The target was a LysM domain-containing protein from Selenomonadaceae, and the binder was a nanobody.

Target sequence: MVGIAAISIGLTSRPAADTHLVEITYTVQPGDTWWSIVEHFRDMDADDRYIFDYKHEMEQLNGGIDTGNLTPGQTLRIQYRAKN

Starting nanobody sequence: QVQLVESGGGSVQAGGSLRLSCAASGNTFSTYPMGWFRQAPGKEREGVAALNPVKGRTYYADSVKGRFTVSLDNAKNTVYLQMNSLKPEDTALYYCAAFVFRYSRDTGTVSVKEYWGQGTQVTVSA

Here is the predicted structure of the unmutated complex.
Amino acid sequence: MVGIAAISIGLTSRPAADTHLVEITYTVQPGDTWWSIVEHFRDMDADDRYIFDYKHEMEQLNGGIDTGNLTPGQTLRIQYRAKN
Amino acid sequence: QVQLVESGGGSVQAGGSLRLSCAASGNTFSTYPMGWFRQAPGKEREGVAALNPVKGRTYYADSVKGRFTVSLDNAKNTVYLQMNSLKPEDTALYYCAAFVFRYSRDTGTVSVKEYWGQGTQVTVSA
Repeated sequence: MVGIAAISIGLTSRPAADTHLVEITYTVQPGDTWWSIVEHFRDMDADDRYIFDYKHEMEQLNGGIDTGNLTPGQTLRIQYRAKN
Repeated sequence: QVQLVESGGGSVQAGGSLRLSCAASGNTFSTYPMGWFRQAPGKEREGVAALNPVKGRTYYADSVKGRFTVSLDNAKNTVYLQMNSLKPEDTALYYCAAFVFRYSRDTGTVSVKEYWGQGTQVTVSA
């Protein structure tokens, strides 16, 4: 189950391709693991990044949070590239 | 506690093939995501391939797509990395890892513990 997400669409850079950066605030849901969250959004990512590269980037984005210990109700920053 | 044991490494000429194995205790690979990683001398460890066994979903780094294949033998709790069309750039120490998560009944908190094998050497000569 994908958590409830607050969507804020941000264009923080000019990519060479027909994509734009999306950032959302994701609320951890019961049953979520860091892997399940990362995998879900990586599979939405238009850049088709390798899962461990994407995982690392999301960990850097959430550097103040121990993603190895997630509790329902925590909020996480998630970014992915969406097609225009 | 999970134990991971890699095997199947060796020396091969460019264009050759090898199959690596990663055997785990219990039923680790029927439940938990795993990854194959490699580290060449003087370089940082990099992810090569991954498997989510629950979904049957596999992932590959761009440098190995079309050449490497991950598979799972549930009966043996063993994951394989079939490596074809090997290049000298594939020379590295190869590790498997499992990402084992546990739930707290009281809070719903999920913790993750990473288990790593000792590695198996792959050497590809020109």

All of the structures described here, and every judgement of better or worse binding, came from computation and not from experiment.

The first step took the starting design as its template and combined G35R+R57P+F99Y. In the template, G35 (CDR1) only grazed the target's F52, R57 (CDR2) formed a salt bridge with D43 while lying near the like-charged R42, and F99 (CDR3) stacked against F52. The combination was predicted to be strongly damaging, and the template was kept. The model gave no reliable placement for the variant, so its new contacts cannot be described. Loss of the positive charge facing D43 may have contributed, but the three replacements were not separated.

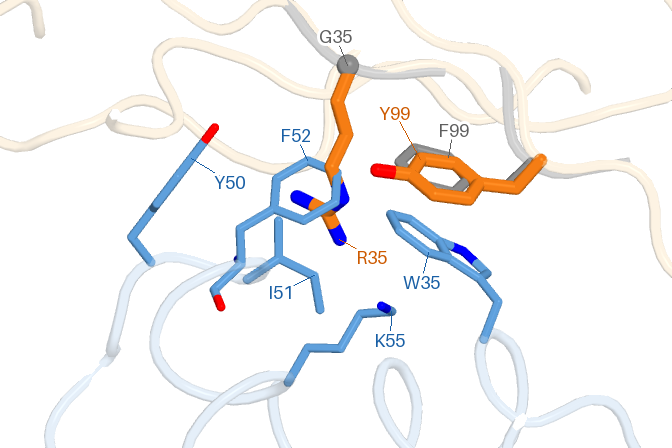
Close-up of G35R and F99Y near the target's W35, Y50, I51, F52 and K55, laid onto the earlier design's pose, with old side chains in gray, new ones in orange and target residues in blue. Each close-up shows one of several predicted models, with close polar atoms joined by dashes; the text follows the consensus of the predictions, so the two can differ.

Next came R57N+T109D+V110P. R57 held the salt bridge with D43. In CDR3, T109 lay against N69 and L70 and hydrogen-bonded to T71, while V110 touched T33 and paired backbone to backbone with L70. The predicted effect was strongly negative, and the template stayed as it was. Again the interface was not modelled with confidence. Asparagine carries no charge to offer D43, which is one plausible cause among three.

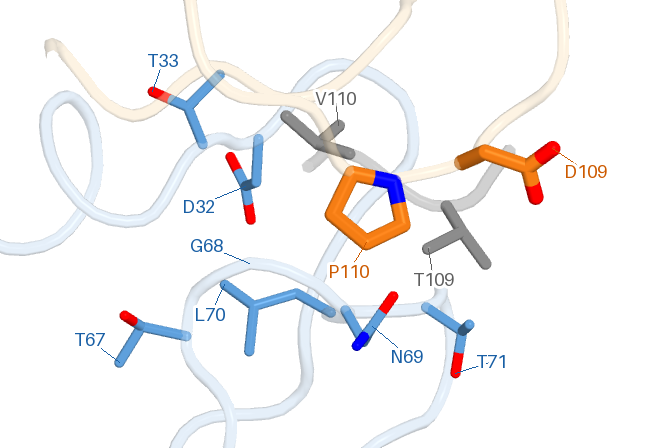
Close-up of V110P and T109D, with the target's D32, T33, T67, G68, N69, L70 and T71.

The third step joined A50R+G108I+T109Q. A50 (CDR2) sat against F52, G108 (CDR3) made slight contact with L70 and P72, and T109 had the contacts already described. This set, too, was predicted to be severely damaging and was not carried forward. No trustworthy new contacts emerged. All three side chains grew, so crowding is a reasonable suspicion, though it cannot be assigned to one position.

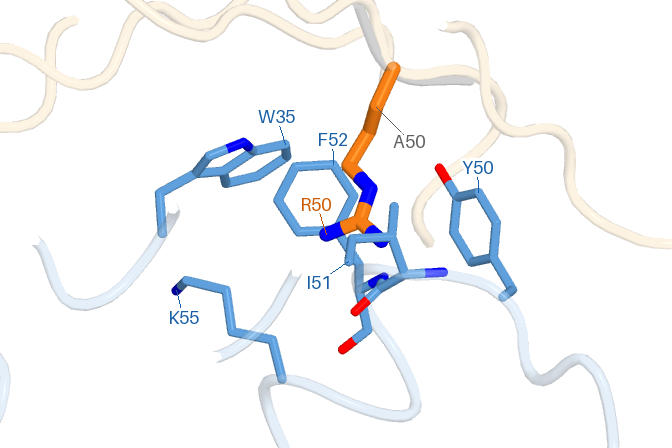
Close-up of A50R beside the target's W35, Y50, I51, F52 and K55, laid onto the earlier design's pose.

T109A was then tried alone, removing the side chain that hydrogen-bonded to T71 and rested on N69 and L70. It was predicted to be damaging, though less drastically than the earlier combinations, and the template was retained. The variant's pose was uncertain. Alanine cannot make a side-chain hydrogen bond, so the loss of the link to T71 probably mattered in this setting.

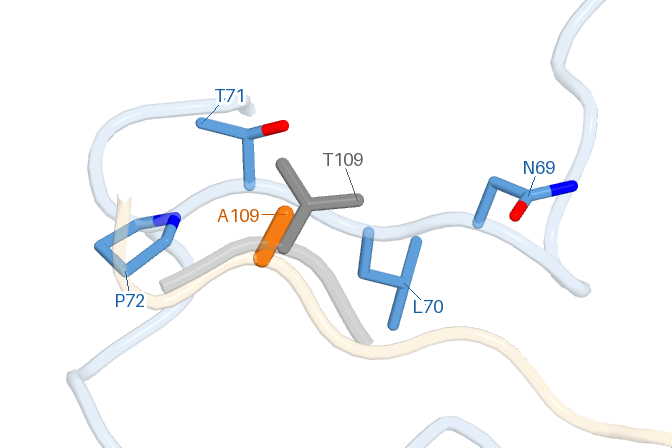
Close-up of T109A, with the target's N69, L70, T71 and P72.

The fifth step was Y103R, in CDR3. Y103 lay against G31, in a loop of the target. The replacement was predicted to be tolerated, with essentially no change in binding, and so it did not displace the template. R103 kept no lasting contact with the target. This suggests that the tyrosine's contact with G31 contributed little by itself.

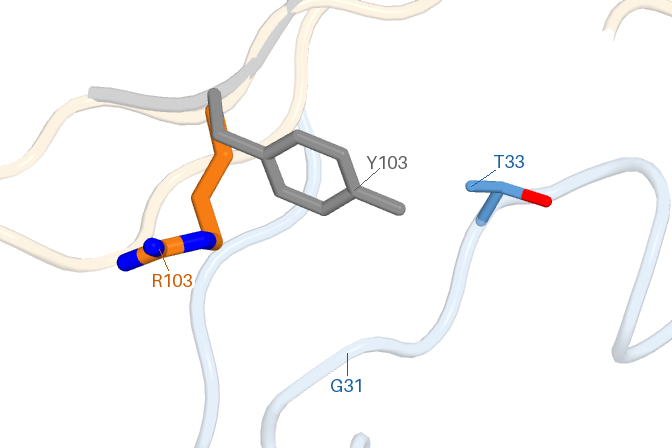
Close-up of Y103R near the target's G31 and T33.

R57H tested the CDR2 arginine in isolation. The residue it replaced formed the salt bridge with D43 and sat close to R42. The predicted effect was strongly negative, and R57 remained in the template. Although the new histidine could not be placed reliably, it is mostly uncharged at neutral pH. A weaker attraction to D43 is therefore the likely reason, and it would apply equally to the proline and asparagine tried earlier.

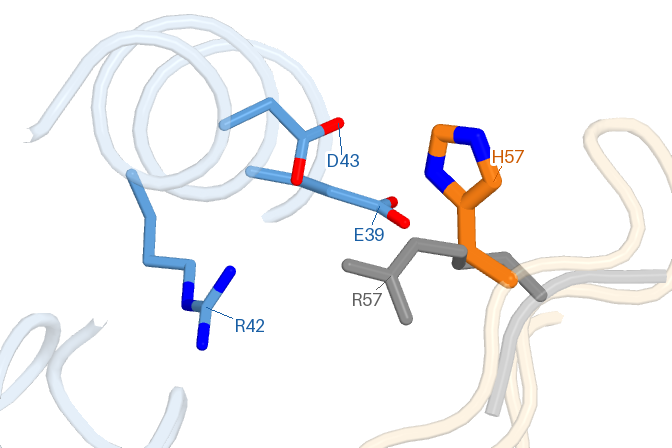
Close-up of R57H, with the target's E39, R42 and D43.

The following step combined Y59F+F101Y+T109Y. Y59 (CDR2) hydrogen-bonded to E39 and D43 and lay against E39, R42, Y50 and I51. F101 (CDR3) covered T33, and T109 reached N69, L70 and T71. Together the replacements were predicted to be tolerated, leaving binding about level, and the template did not change. F59 kept only E39 and I51. Y101 touched T33 and W35 and hydrogen-bonded to the backbone of W35, while Y109 met N69 alone. Elsewhere, R57 gained a salt bridge with E39 and F99 reached W35, but N52 no longer lay against E39. The gains may have offset the losses, with aromatic rings preserved at positions 59 and 101.

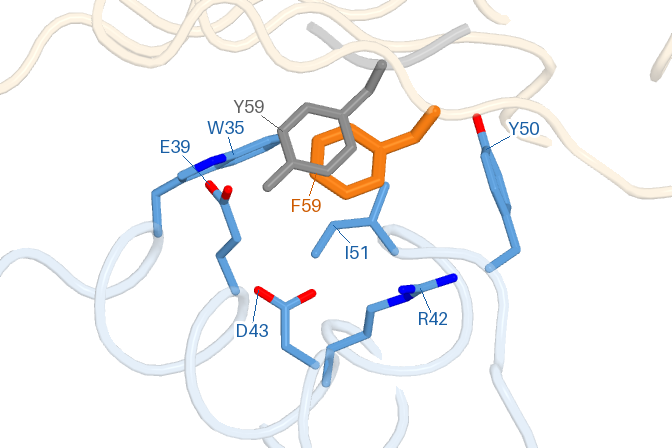
Close-up of Y59F, with the target's W35, E39, R42, D43, Y50 and I51.

S111Y put a large ring into CDR3 where a small serine had only brushed G68 and N69. It was predicted to be highly damaging, and S111 was kept. The model did not settle on a dependable arrangement. Serine's own contacts were too slight to explain so large a loss, so the bulk of tyrosine is the more likely problem.

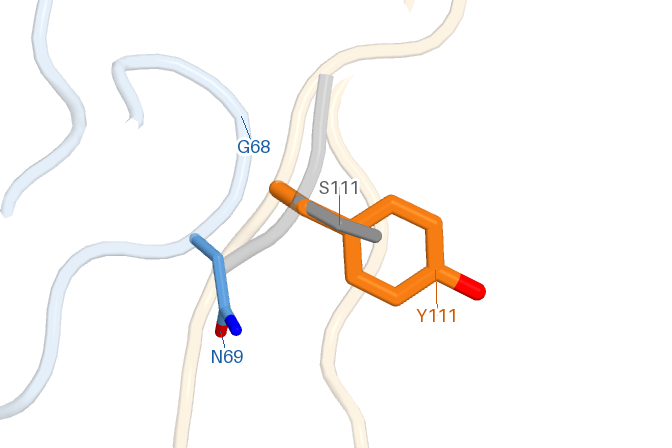
Close-up of S111Y beside the target's G68 and N69.

F101I replaced the CDR3 phenylalanine that covered T33. The predicted effect was strongly negative, and the template again stood. No firm contacts could be read for I101. Isoleucine is greasy but lacks a flat ring, so position 101 may depend on aromaticity as well as on hydrophobic character. The tolerated combination containing F101Y is consistent with that reading.

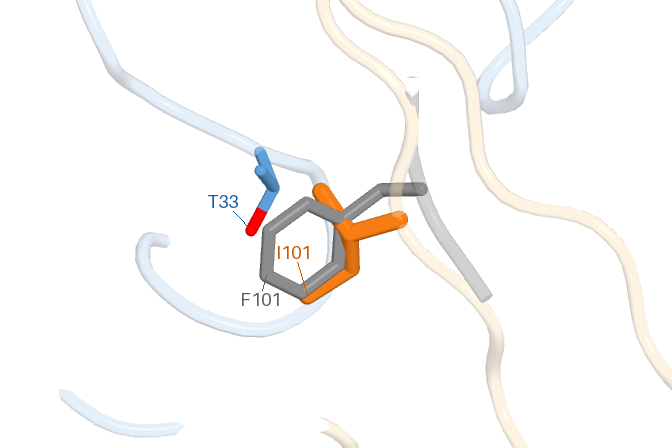
Close-up of F101I near the target's T33.

With Y59R, the CDR2 tyrosine that bonded to E39 and D43 and lay across R42, Y50 and I51 gave way to a charged, flexible chain. This was predicted to be very damaging, and Y59 stayed. The new pose was not reliable. Arginine could in principle attract the two acids, so the loss of the aromatic ring, possibly aggravated by repulsion from R42, is the likelier explanation.

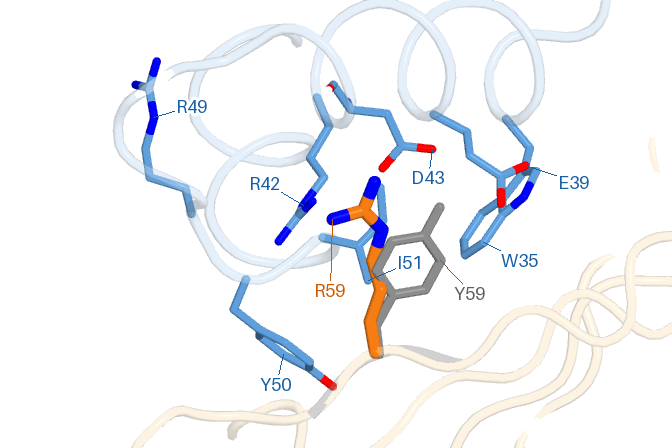
Close-up of Y59R among the target's W35, E39, R42, D43, R49, Y50 and I51, laid onto the earlier design's pose.

The next step was N52Y+Y59H+G108E. N52 (CDR2) hydrogen-bonded to E39 and lay against it, Y59 made its broad set of contacts, and G108 just met L70 and P72. Predicted binding fell sharply, and none of the three was adopted. The variant's interface remained unresolved. Histidine offers a smaller, more polar ring than tyrosine, which may have weakened the contact around I51, but the other two changes could also be responsible.

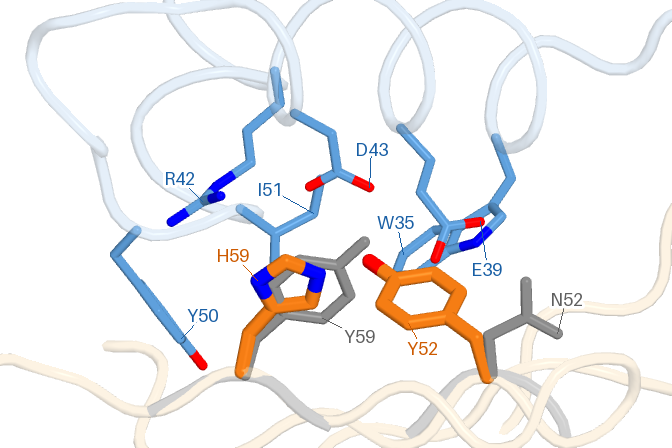
Close-up of Y59H and N52Y, with the target's W35, E39, R42, D43, Y50 and I51, laid onto the earlier design's pose.

K55Y changed a CDR2 lysine of the binder that lay along the target's E39. It was predicted to be strongly damaging, so the lysine was retained. No confident contact was modelled for Y55. Tyrosine is bulkier and uncharged, and the loss of a positive charge beside an acidic residue is the simplest explanation.

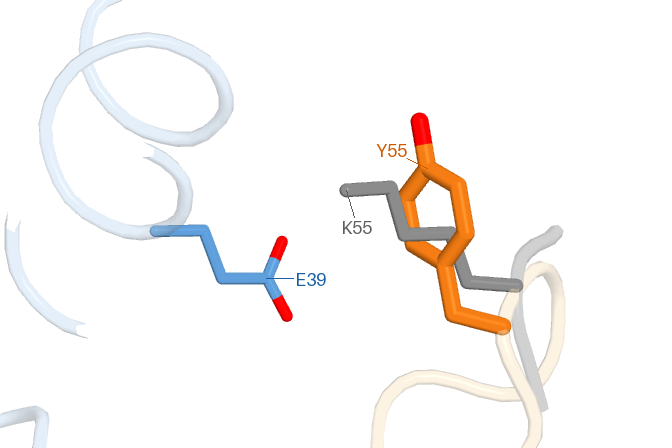
Close-up of K55Y and the target's E39.

V110P isolated one of the earlier CDR3 changes. V110 touched T33 and formed a backbone pairing with L70. On its own, proline was predicted to be severely damaging, and valine stayed in the template. The altered loop had no dependable placement. Proline lacks a backbone N–H and stiffens the chain, so it probably disturbed the strand-like pairing with the target.

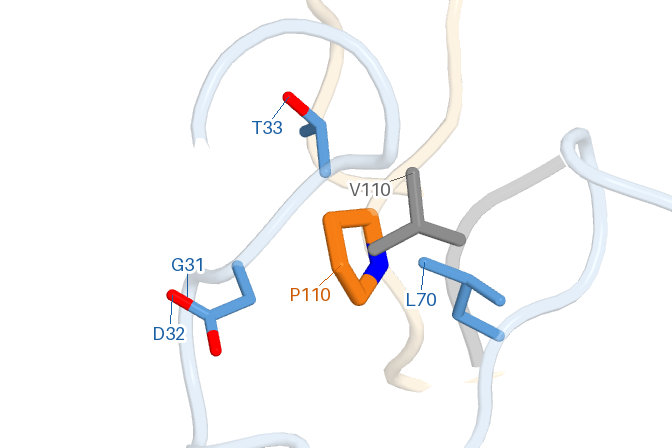
Close-up of V110P, with the target's G31, D32, T33 and L70.

T109V+V110T+S111R altered three neighbouring CDR3 residues. T109 reached N69, L70 and T71, V110 met T33 and L70, and S111 only skimmed G68 and N69. The predicted effect was negative, to a plain rather than extreme degree, and the template was left alone. New contacts could not be assigned. Valine has no hydroxyl with which to replace the bond to T71, but the large, charged R111 is an equally possible cause.

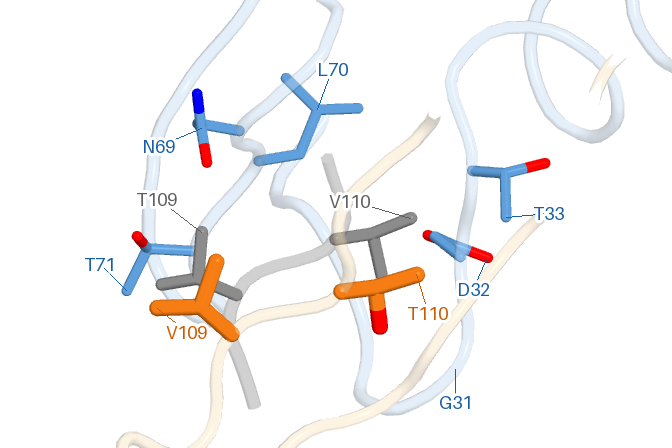
Close-up of V110T and T109V near the target's G31, D32, T33, N69, L70 and T71.

G108F placed an aromatic side chain where glycine had made only light contact with L70 and P72. It was predicted to be damaging, and G108 was kept. The modelled position of F108 was not reliable. Glycine has no side chain, so the likely difficulty is bulk, or a loss of the flexibility that glycine gives the loop.

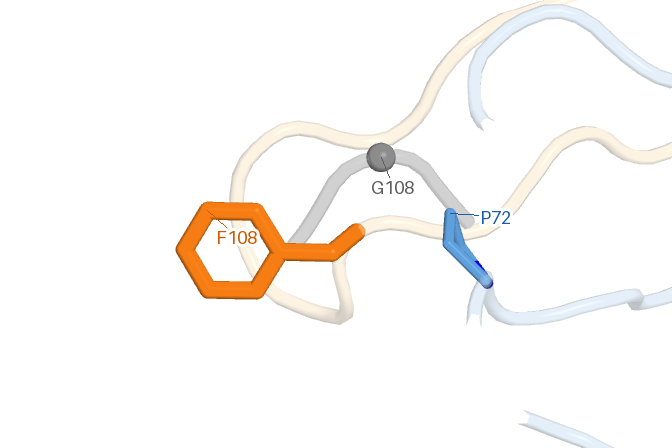
Close-up of G108F beside the target's P72.

N52I+T107F+V110L followed. N52 hydrogen-bonded to E39, T107 (CDR3) lightly met T71 and P72, and V110 touched T33 while pairing with L70. The combination was predicted to be heavily damaging and was not carried forward. Its contacts stayed undefined. Isoleucine cannot hydrogen-bond to E39 through its side chain, a probable but unisolated contribution.

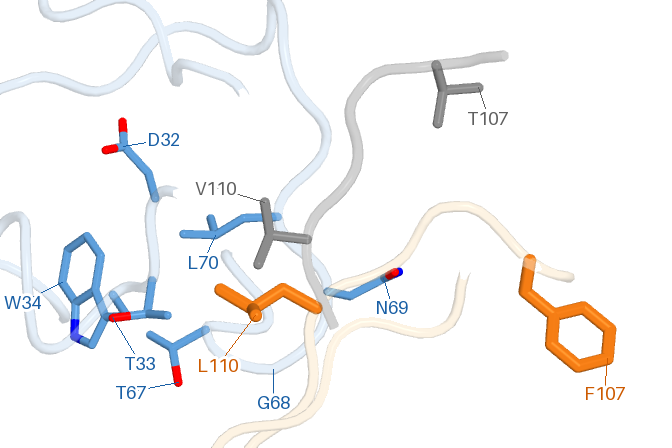
Close-up of V110L and T107F, with the target's D32, T33, W34, T67, G68, N69 and L70.

The next step was Y103R+V110T+V112G, all in CDR3. Y103 lay against G31, V110 met T33 and paired with L70, and V112 both touched G68 and paired with its backbone. This combination was predicted to be advantageous, and all three replacements entered the template. R103 now contacted G31 and hydrogen-bonded to its backbone. T110 kept the contacts of V110 and added a side-chain hydrogen bond to the backbone of D32, while G112 kept only the backbone pairing. G47 gained a backbone hydrogen bond to Y50, and F99 reached W35, although Y59 left Y50. The added polar contacts probably helped, but the gain belongs to the set: Y103R alone had been neutral.

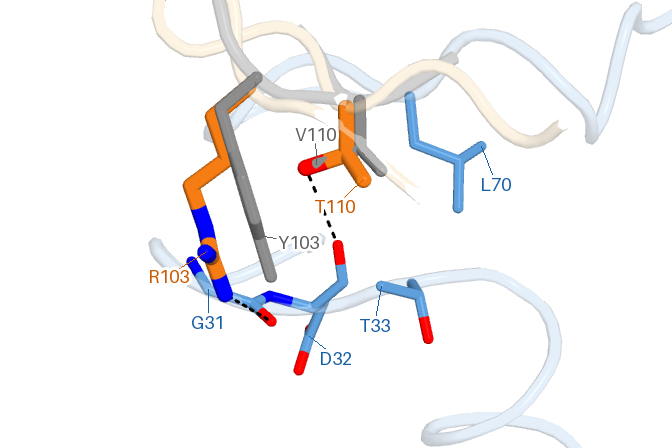
Close-up of V110T and Y103R, with the target's G31, D32, T33 and L70.

T109A was then made in this new template, where T109 still lay on N69 and L70 and hydrogen-bonded to T71. Here the replacement was predicted to be advantageous, the reverse of its earlier result, and A109 was carried forward. Alanine only skimmed L70, T71 and P72. Nearby, however, G108 gained a backbone pairing with G31, and T110 settled against G31 and D32. The smaller side chain may have let the altered loop sit closer, so its benefit appears to depend on the surrounding sequence.

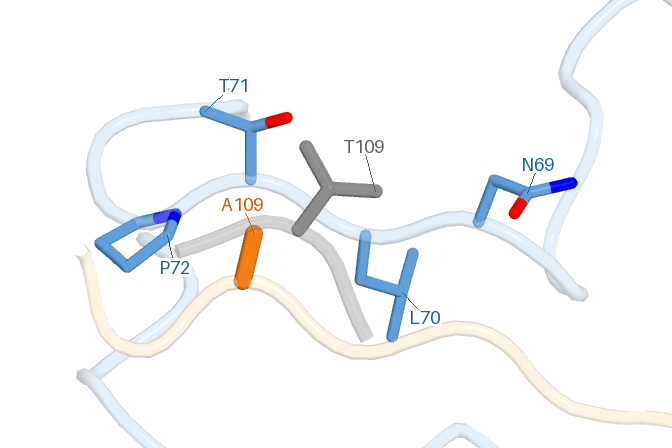
Close-up of T109A in the later template, with the target's N69, L70, T71 and P72.

The best design overall was therefore the one carrying Y103R+V110T+V112G+T109A. It was predicted to bind far better than the starting nanobody, with moderate confidence in its modelled interface.

Final nanobody sequence: QVQLVESGGGSVQAGGSLRLSCAASGNTFSTYPMGWFRQAPGKEREGVAALNPVKGRTYYADSVKGRFTVSLDNAKNTVYLQMNSLKPEDTALYYCAAFVFRRSRDTGATSGKEYWGQGTQVTVSA

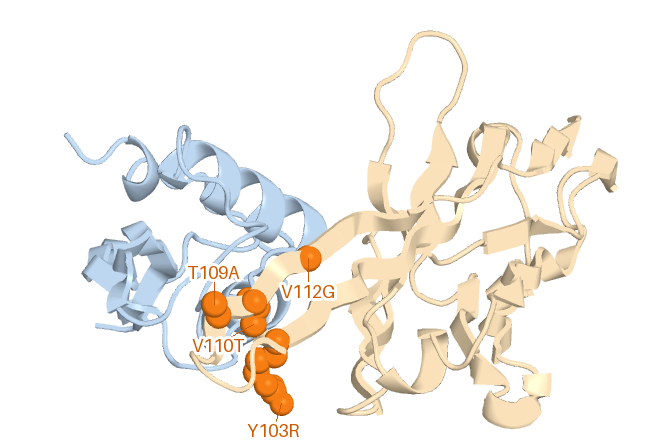
The whole final complex, with the target in pale blue, the binder in pale orange and the side chains that differ from the start shown as orange spheres.

Taken together, the predictions favored a binder that met this target with aromatic, charged and small residues, each in its own place. On the helical side, R57 needed its full positive charge for D43: histidine alone was damaging, and proline and asparagine failed within combinations. Y59 called for a large aromatic ring. Phenylalanine was tolerated in company, whereas arginine alone was not. The binder's K55 was also best kept, as was N52 beside E39, although N52 was never tested by itself. F101 favored an aromatic side chain over T33, and F99, which spanned W35 and F52 in the final model, was changed only once, in a failed combination.

The CDR3 stretch from 108 to 112 ran along the target's G31–T33 and G68–P72 loops, largely through backbone pairing. It favored small residues: G108 did not accept phenylalanine, S111 did not accept tyrosine, and alanine at 109 helped only after the neighbouring changes. Threonine at 110 belonged to a successful set, as did arginine at 103 and glycine at 112, but their separate shares are unknown. What the predictions advised against was proline at 110, bulk at 108 or 111, and the loss of positive charge at 57 or 55.